Side-chain changes in a minibinder against a bacterial CheW-like domain-containing protein

The target was a bacterial CheW-like domain-containing protein, possibly a single domain of it: MTFWLADFLFALPVEEVVEINRSLDITPVPQAPPYVSGIINLRGQILTAIDLAKRIGLKREREAHHNVIVGREEEPLSLLVEQIGDVLEIPVSQIEEPPEVIEGLDTDFVKNVSKLPDRLLVILDPEKLFKV

The starting binder had 93 residues: SETLRELIREFFRELREQVEREGDPDGDNREVFLNAQLILLKSIRRNPDLEDRQIAEKIERRLRRYLRRNRVTPGIRQVFLRFIERLREFRRQ

All structures here were computed, and the effects on binding are predictions that have not been checked by experiment.

The first variant changed the starting binder, which was the initial template, from L to F at position 34 and K to R at position 42. The modelled interface deteriorated sharply. From the binder's second helix, L34 had rested against target I84, while K42 had touched target V14 and hydrogen bonded to the backbone of V17. The variant could not be placed reliably on the target, so neither change could be singled out.

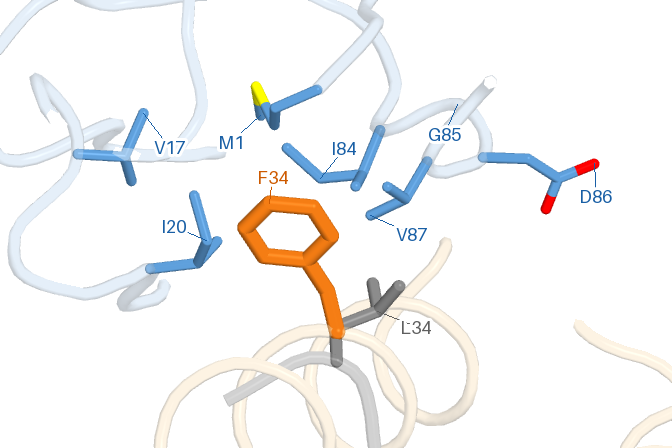
L to F at position 34 near target I20, I84 and V87, with the old side chain gray, the new one orange and target residues blue. These views use one predicted model apiece and draw its polar contacts as dashes; the text counts only contacts that most of the models share.

L to M at position 38, with L to V at position 41, was predicted to be neutral. The flexible methionine kept the leucine's contacts with target V14 and V17 and also reached M1, E19 and I20, while binder V41 still lay against target V14. Touching more residues brought no evident advantage, and the template stayed as it was.

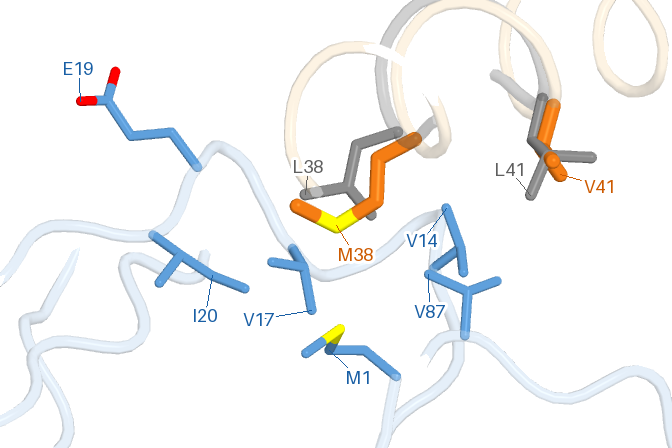
L to M at position 38 and L to V at position 41, near target V14, V17 and I20.

With L to I at position 38 and R to E at position 69, the modelled interface improved. Binder I38 added target I20 to its nonpolar contacts with V14 and V17. On the binder's third helix, R69 had sat close to the equally positive target R43, and glutamate replaced that pairing with a salt bridge. Better packing, relief of repulsion or both could have helped. This variant became the template.

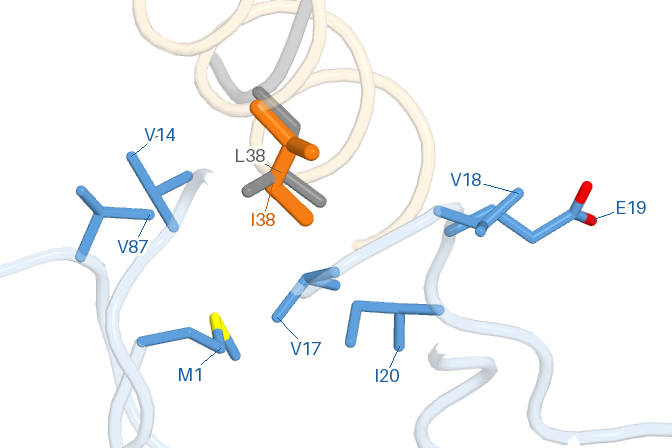
L to I at position 38, with target V14, V17 and I20.

Next came E to F at position 31 and N to W at position 35, a pair predicted to be deleterious. Binder E31 had bonded to both the side chain and backbone of target R22, and binder N35 to the backbone of target I20. No dependable binding arrangement emerged, perhaps because the bulky aromatic rings could not reproduce those polar contacts.

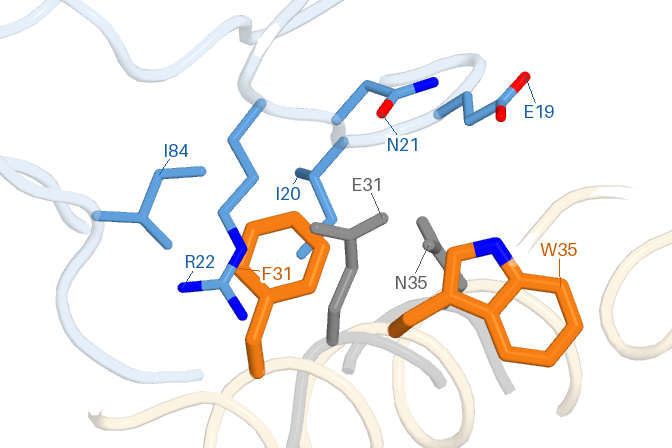
E to F at position 31 and N to W at position 35, along target E19 to R22.

N to I at position 35, on its own, was predicted to be strongly deleterious. The asparagine had nestled against target E19 and I20 and hydrogen bonded to the I20 backbone. Isoleucine is similar in size but has no polar group, so losing that bond was a plausible cause, although the variant's placement was too uncertain to show new contacts.

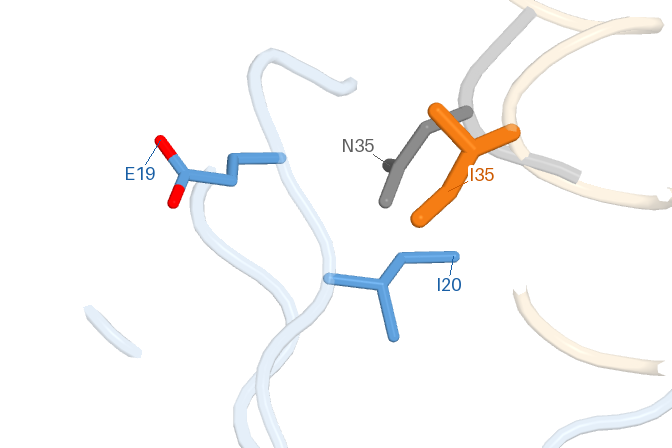
N to I at position 35, beside target E19 and I20.

The single change of K to R at position 42 was predicted to be beneficial. Lysine had hydrogen bonded to the target backbone at V17, whereas arginine did so at E15, V17 and G71 and also lay against V17 and V18. Its broad guanidinium group can donate to several carbonyl oxygens at once, which probably explained the gain. R42 joined the template. In hindsight, the first variant's loss pointed to F34, or to that particular combination.

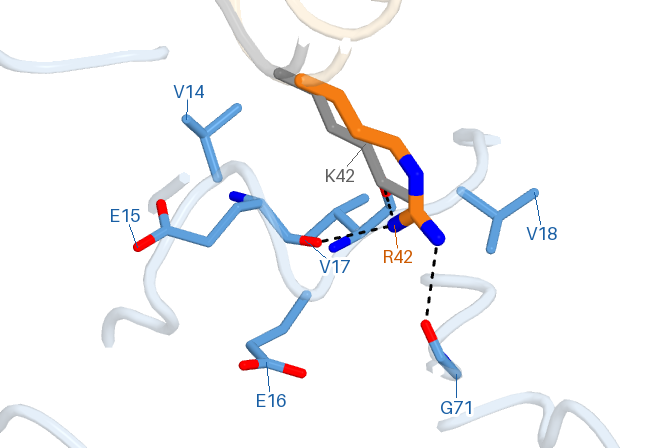
K to R at position 42, among target E15, V17, V18 and G71.

E to L at position 31 and E to N at position 69 left the modelled interface about as good as before. Binder L31 stayed against target I20 and binder N69 against target R43, but the bonds from position 31 to target R22 and the salt bridge to R43 disappeared. Neither glutamate's charge seemed essential, though the template kept both.

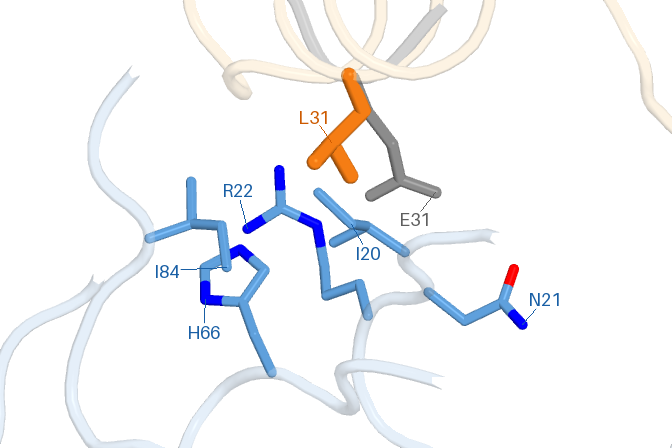
E to L at position 31, near target I20, N21 and R22.

When E to D at position 31 was paired with R to E at position 45, the modelled interface deteriorated greatly. The shorter aspartate retained the salt bridge to target R22 but lost the backbone hydrogen bond. Binder R45 had touched target V14 and formed a salt bridge with E15, where glutamate now brought like charges together. Repulsion was a likely contributor, and binder N35 and I38 also lost their packing against target I20.

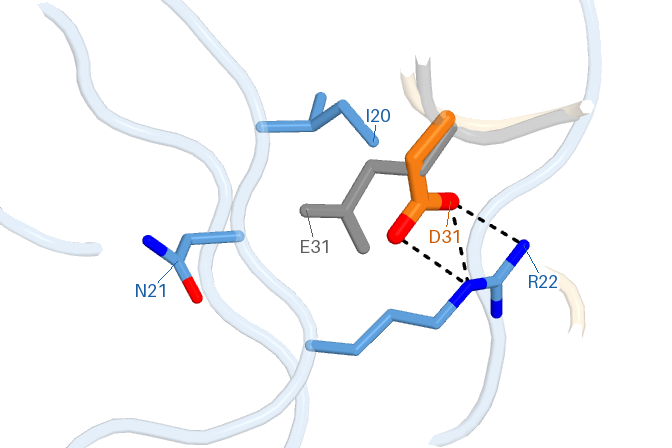
E to D at position 31, with target I20, N21 and R22.

R to D at position 30 together with R to E at position 46 was predicted to be deleterious. Binder R30 had engaged the target's G85 backbone and acidic D86, while binder R46 had engaged the target's E15 backbone and acidic E16. The new carboxylates made only glancing contacts. Removing the positive charge beside target R72 apparently did not make up for these losses.

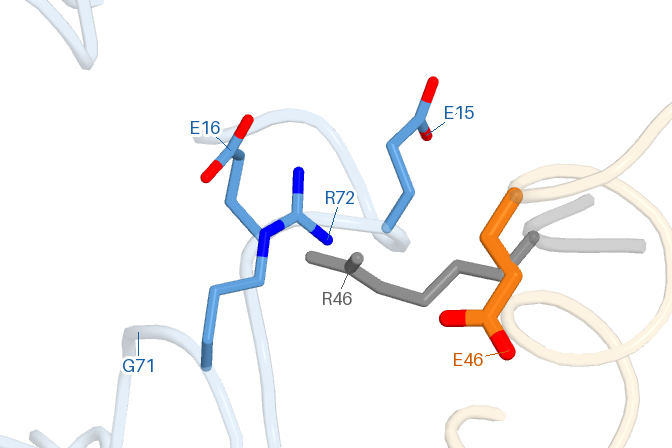
R to E at position 46, near target E15, E16 and R72.

A variant carrying G to Y at position 27 and N to L at position 35 showed a large deterioration of the modelled interface. In the template, the backbone of loop residue G27 had hydrogen bonded to target R22, and binder N35 to the backbone of target I20. The variant had no trustworthy docked position. The result fitted a need for the asparagine amide, but tyrosine might also have disturbed the loop.

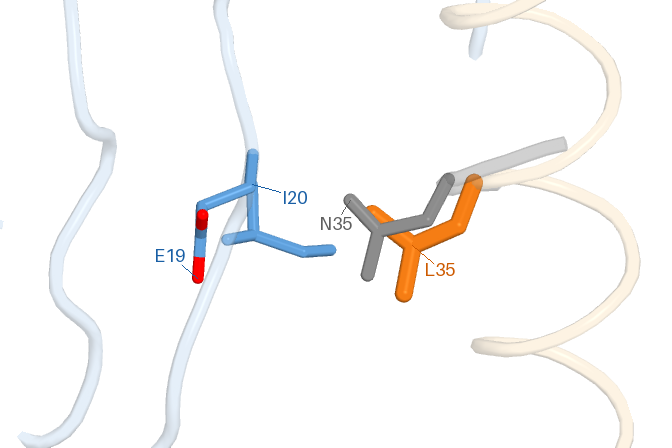
N to L at position 35, next to target E19 and I20.

The prediction for E to P at position 2 with E to L at position 31 was neutral. Binder position 2 made no lasting contact either way. Binder L31 lay against target I20 and N21 and gave up the bonds to R22, again suggesting that a nonpolar side chain of moderate size could serve here. Neither change was kept.

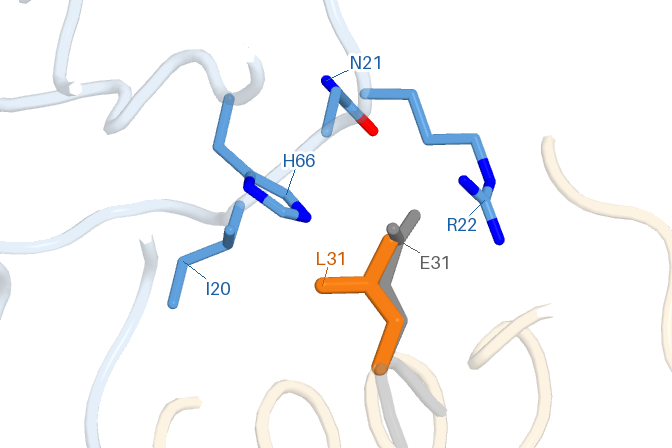
E to L at position 31, with target I20, N21, R22 and H66.

D to L at position 28 and R to V at position 30 were together predicted to be highly deleterious. Binder D28 had formed a salt bridge with target R22, and binder R30 had bonded to target D86 and the G85 backbone. Neither replacement held any steady contact, presumably because these charged sites offered little to nonpolar side chains.

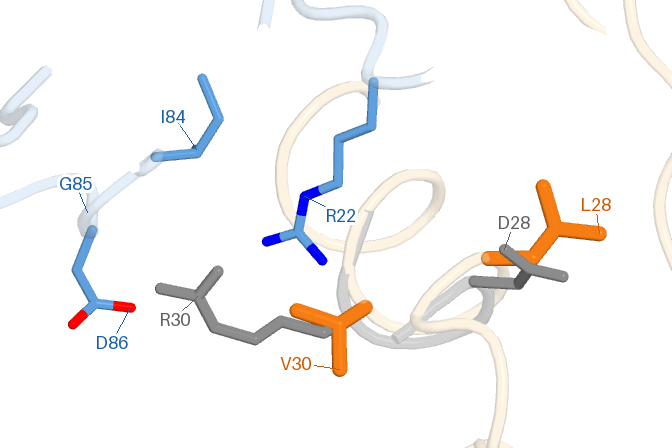
D to L at position 28 and R to V at position 30, near target R22, G85 and D86.

After R to A at position 16 and L to R at position 34, the modelled interface deteriorated severely. Position 16, on the binder's first helix, had no stable contact before or after. Binder L34 had rested on target D86, and arginine instead bonded to D86 and the G85 backbone and touched I20. Meanwhile binder R30 lost its bond to target G85, and binder N35 and I38 their packing on target I20. The new arginine may have competed with its neighbours for the same partners.

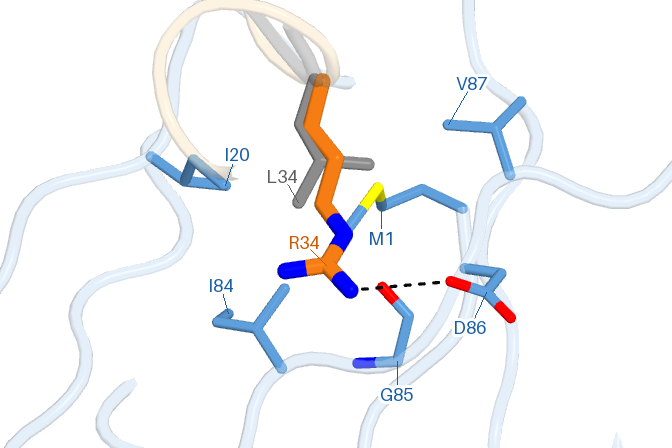
L to R at position 34, among target I20, G85 and D86.

By itself, E to Q at position 69 was predicted to be neutral. Glutamine remained against target R43 and exchanged the salt bridge for a hydrogen bond. Along with the earlier asparagine, this suggested that any benefit at this position came mainly from removing the binder's positive charge. The template retained E69.

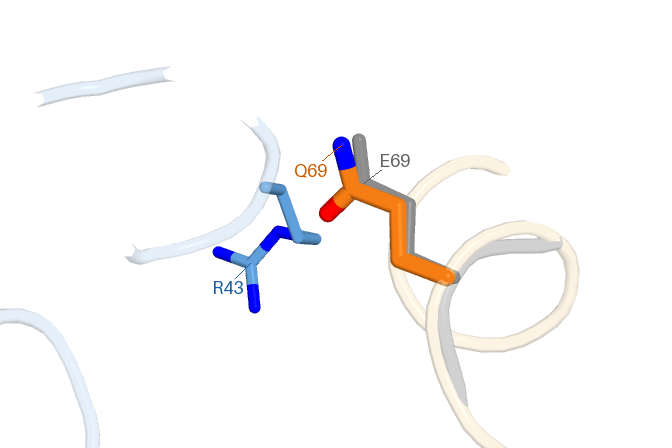
E to Q at position 69, facing target R43.

Combining E to D at position 31 with R to P at position 46 was predicted to be very deleterious. Binder D31 again missed the backbone of target R22, and proline lost the arginine's contacts with target E15, E16 and R72. Proline also lacks the backbone NH used in helical hydrogen bonding and may have distorted the second helix. Since aspartate was never tried alone, its share of the loss remained unclear.

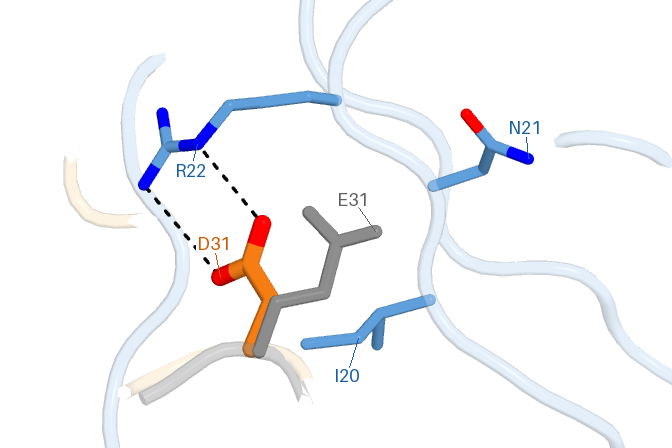
E to D at position 31, alongside target I20, N21 and R22.

E to R at position 2 and L to V at position 40 improved the modelled interface. Neither position touched the target consistently before or after, and binder R42 even lost its packing against target E15, so the contacts did not explain the gain. Both changes were carried into the template.

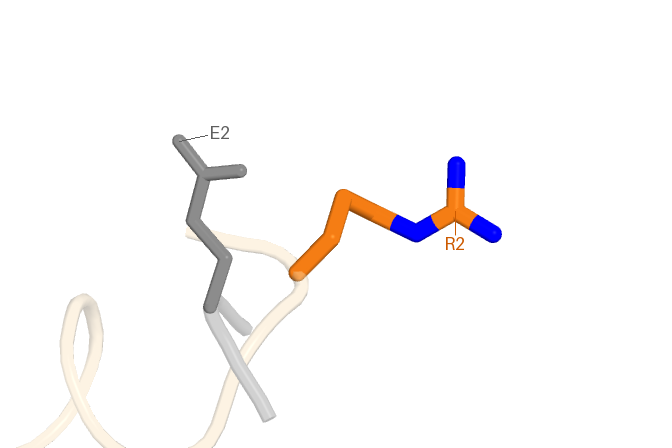
E to R at position 2, with the old binder overlaid on the new pose and no target residue near enough to draw.

For D to L at position 26 with N to I at position 35, the predicted effect was strongly deleterious. The binder loop lost the backbone hydrogen bond from position 26 to target R22, and isoleucine only grazed target I20, whose backbone the asparagine had bonded. Binder E31 also shifted toward target H66 and I84, suggesting that this part of the helix had slipped.

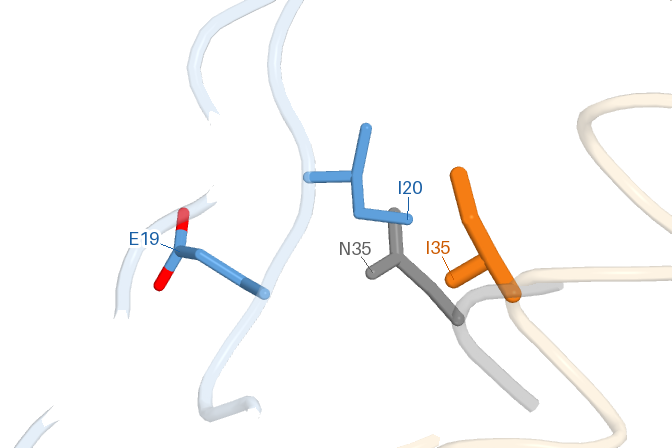
N to I at position 35, opposite target E19 and I20.

I to V at position 38 and R to L at position 42 made the modelled interface deteriorate steeply. Binder I38 had fitted against target V17 and E19, and binder R42 had held the target backbone at E15, V17 and G71. The variant's position could not be established with confidence. Valine fills less space and a leucine side chain cannot donate hydrogen bonds, so either could have contributed.

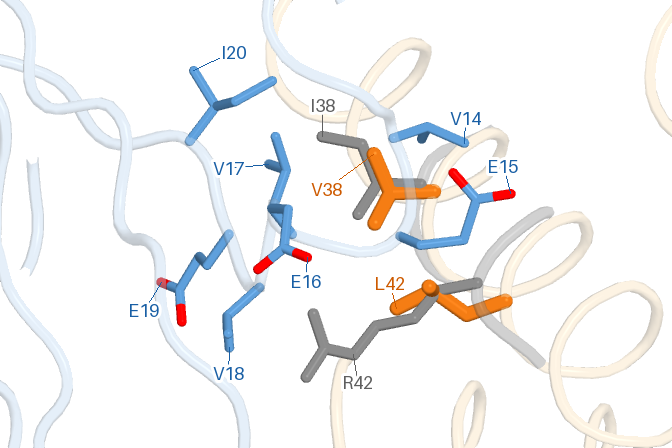
I to V at position 38 and R to L at position 42, along target V14 to I20.

I to S at position 38, made alone, was predicted to be highly deleterious. Serine gained a hydrogen bond to the backbone of target V17 but gave up the packing against V17 and E19. The contacts of binder R42 rearranged, and binder G27 lost its bond to target R22. A small polar group was apparently no substitute for nonpolar bulk here.

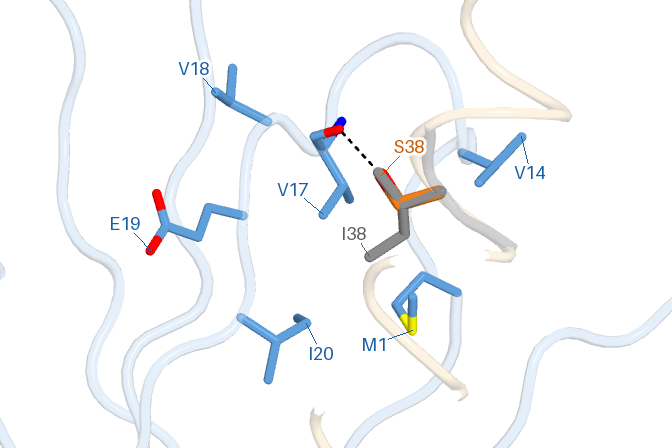
I to S at position 38, near target V14, V17 and E19.

The best design overall combined E to R at position 2, L to I at position 38, L to V at position 40, K to R at position 42 and R to E at position 69. Its interface was modelled with confidence and was greatly improved over the start.

Its sequence was: SRTLRELIREFFRELREQVEREGDPDGDNREVFLNAQIIVLRSIRRNPDLEDRQIAEKIERRLRRYLRENRVTPGIRQVFLRFIERLREFRRQ

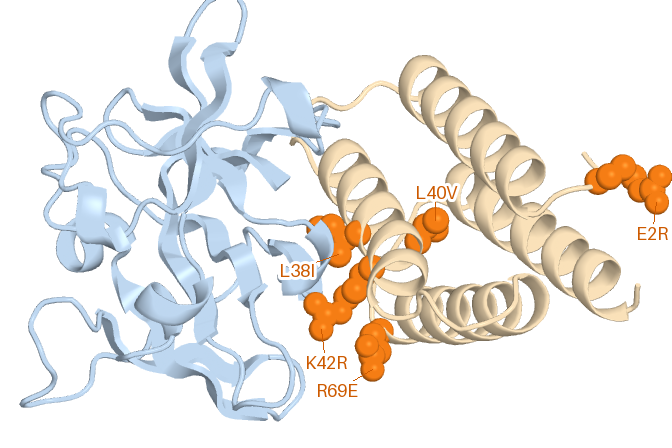
The final complex, with the target pale blue, the binder pale orange and side chains that differ from the start as orange spheres.

Overall, the predictions favored a binder helix that hydrogen bonded to the target backbone between E15 and R22 while covering the nonpolar side chains there. At binder position 35 they favored asparagine, facing the backbone of target I20, and every variant that replaced it fared worse. At position 42, arginine outperformed lysine and reached further along the target backbone. Position 38 suited a sizeable aliphatic residue near target V17, such as isoleucine, leucine or methionine. Leucine was the best residue seen at position 34, and position 41 accepted leucine or valine against target V14.

Around this core, the predictions favored complementary charges: binder D28 opposite target R22, binder R30 opposite target D86, and binder R45 and R46 beside target E15 and E16, although these positions were only changed in pairs with other changes. Position 31 tolerated glutamate or leucine, and position 69 an acid or a neutral amide beside target R43. The predictions argued against nonpolar residues at position 35 and serine at 38. With less certainty about individual blame, they also disfavored acids at 30, 45 or 46, nonpolar residues at 28, 30 or 42, phenylalanine or arginine at 34, and proline at 46.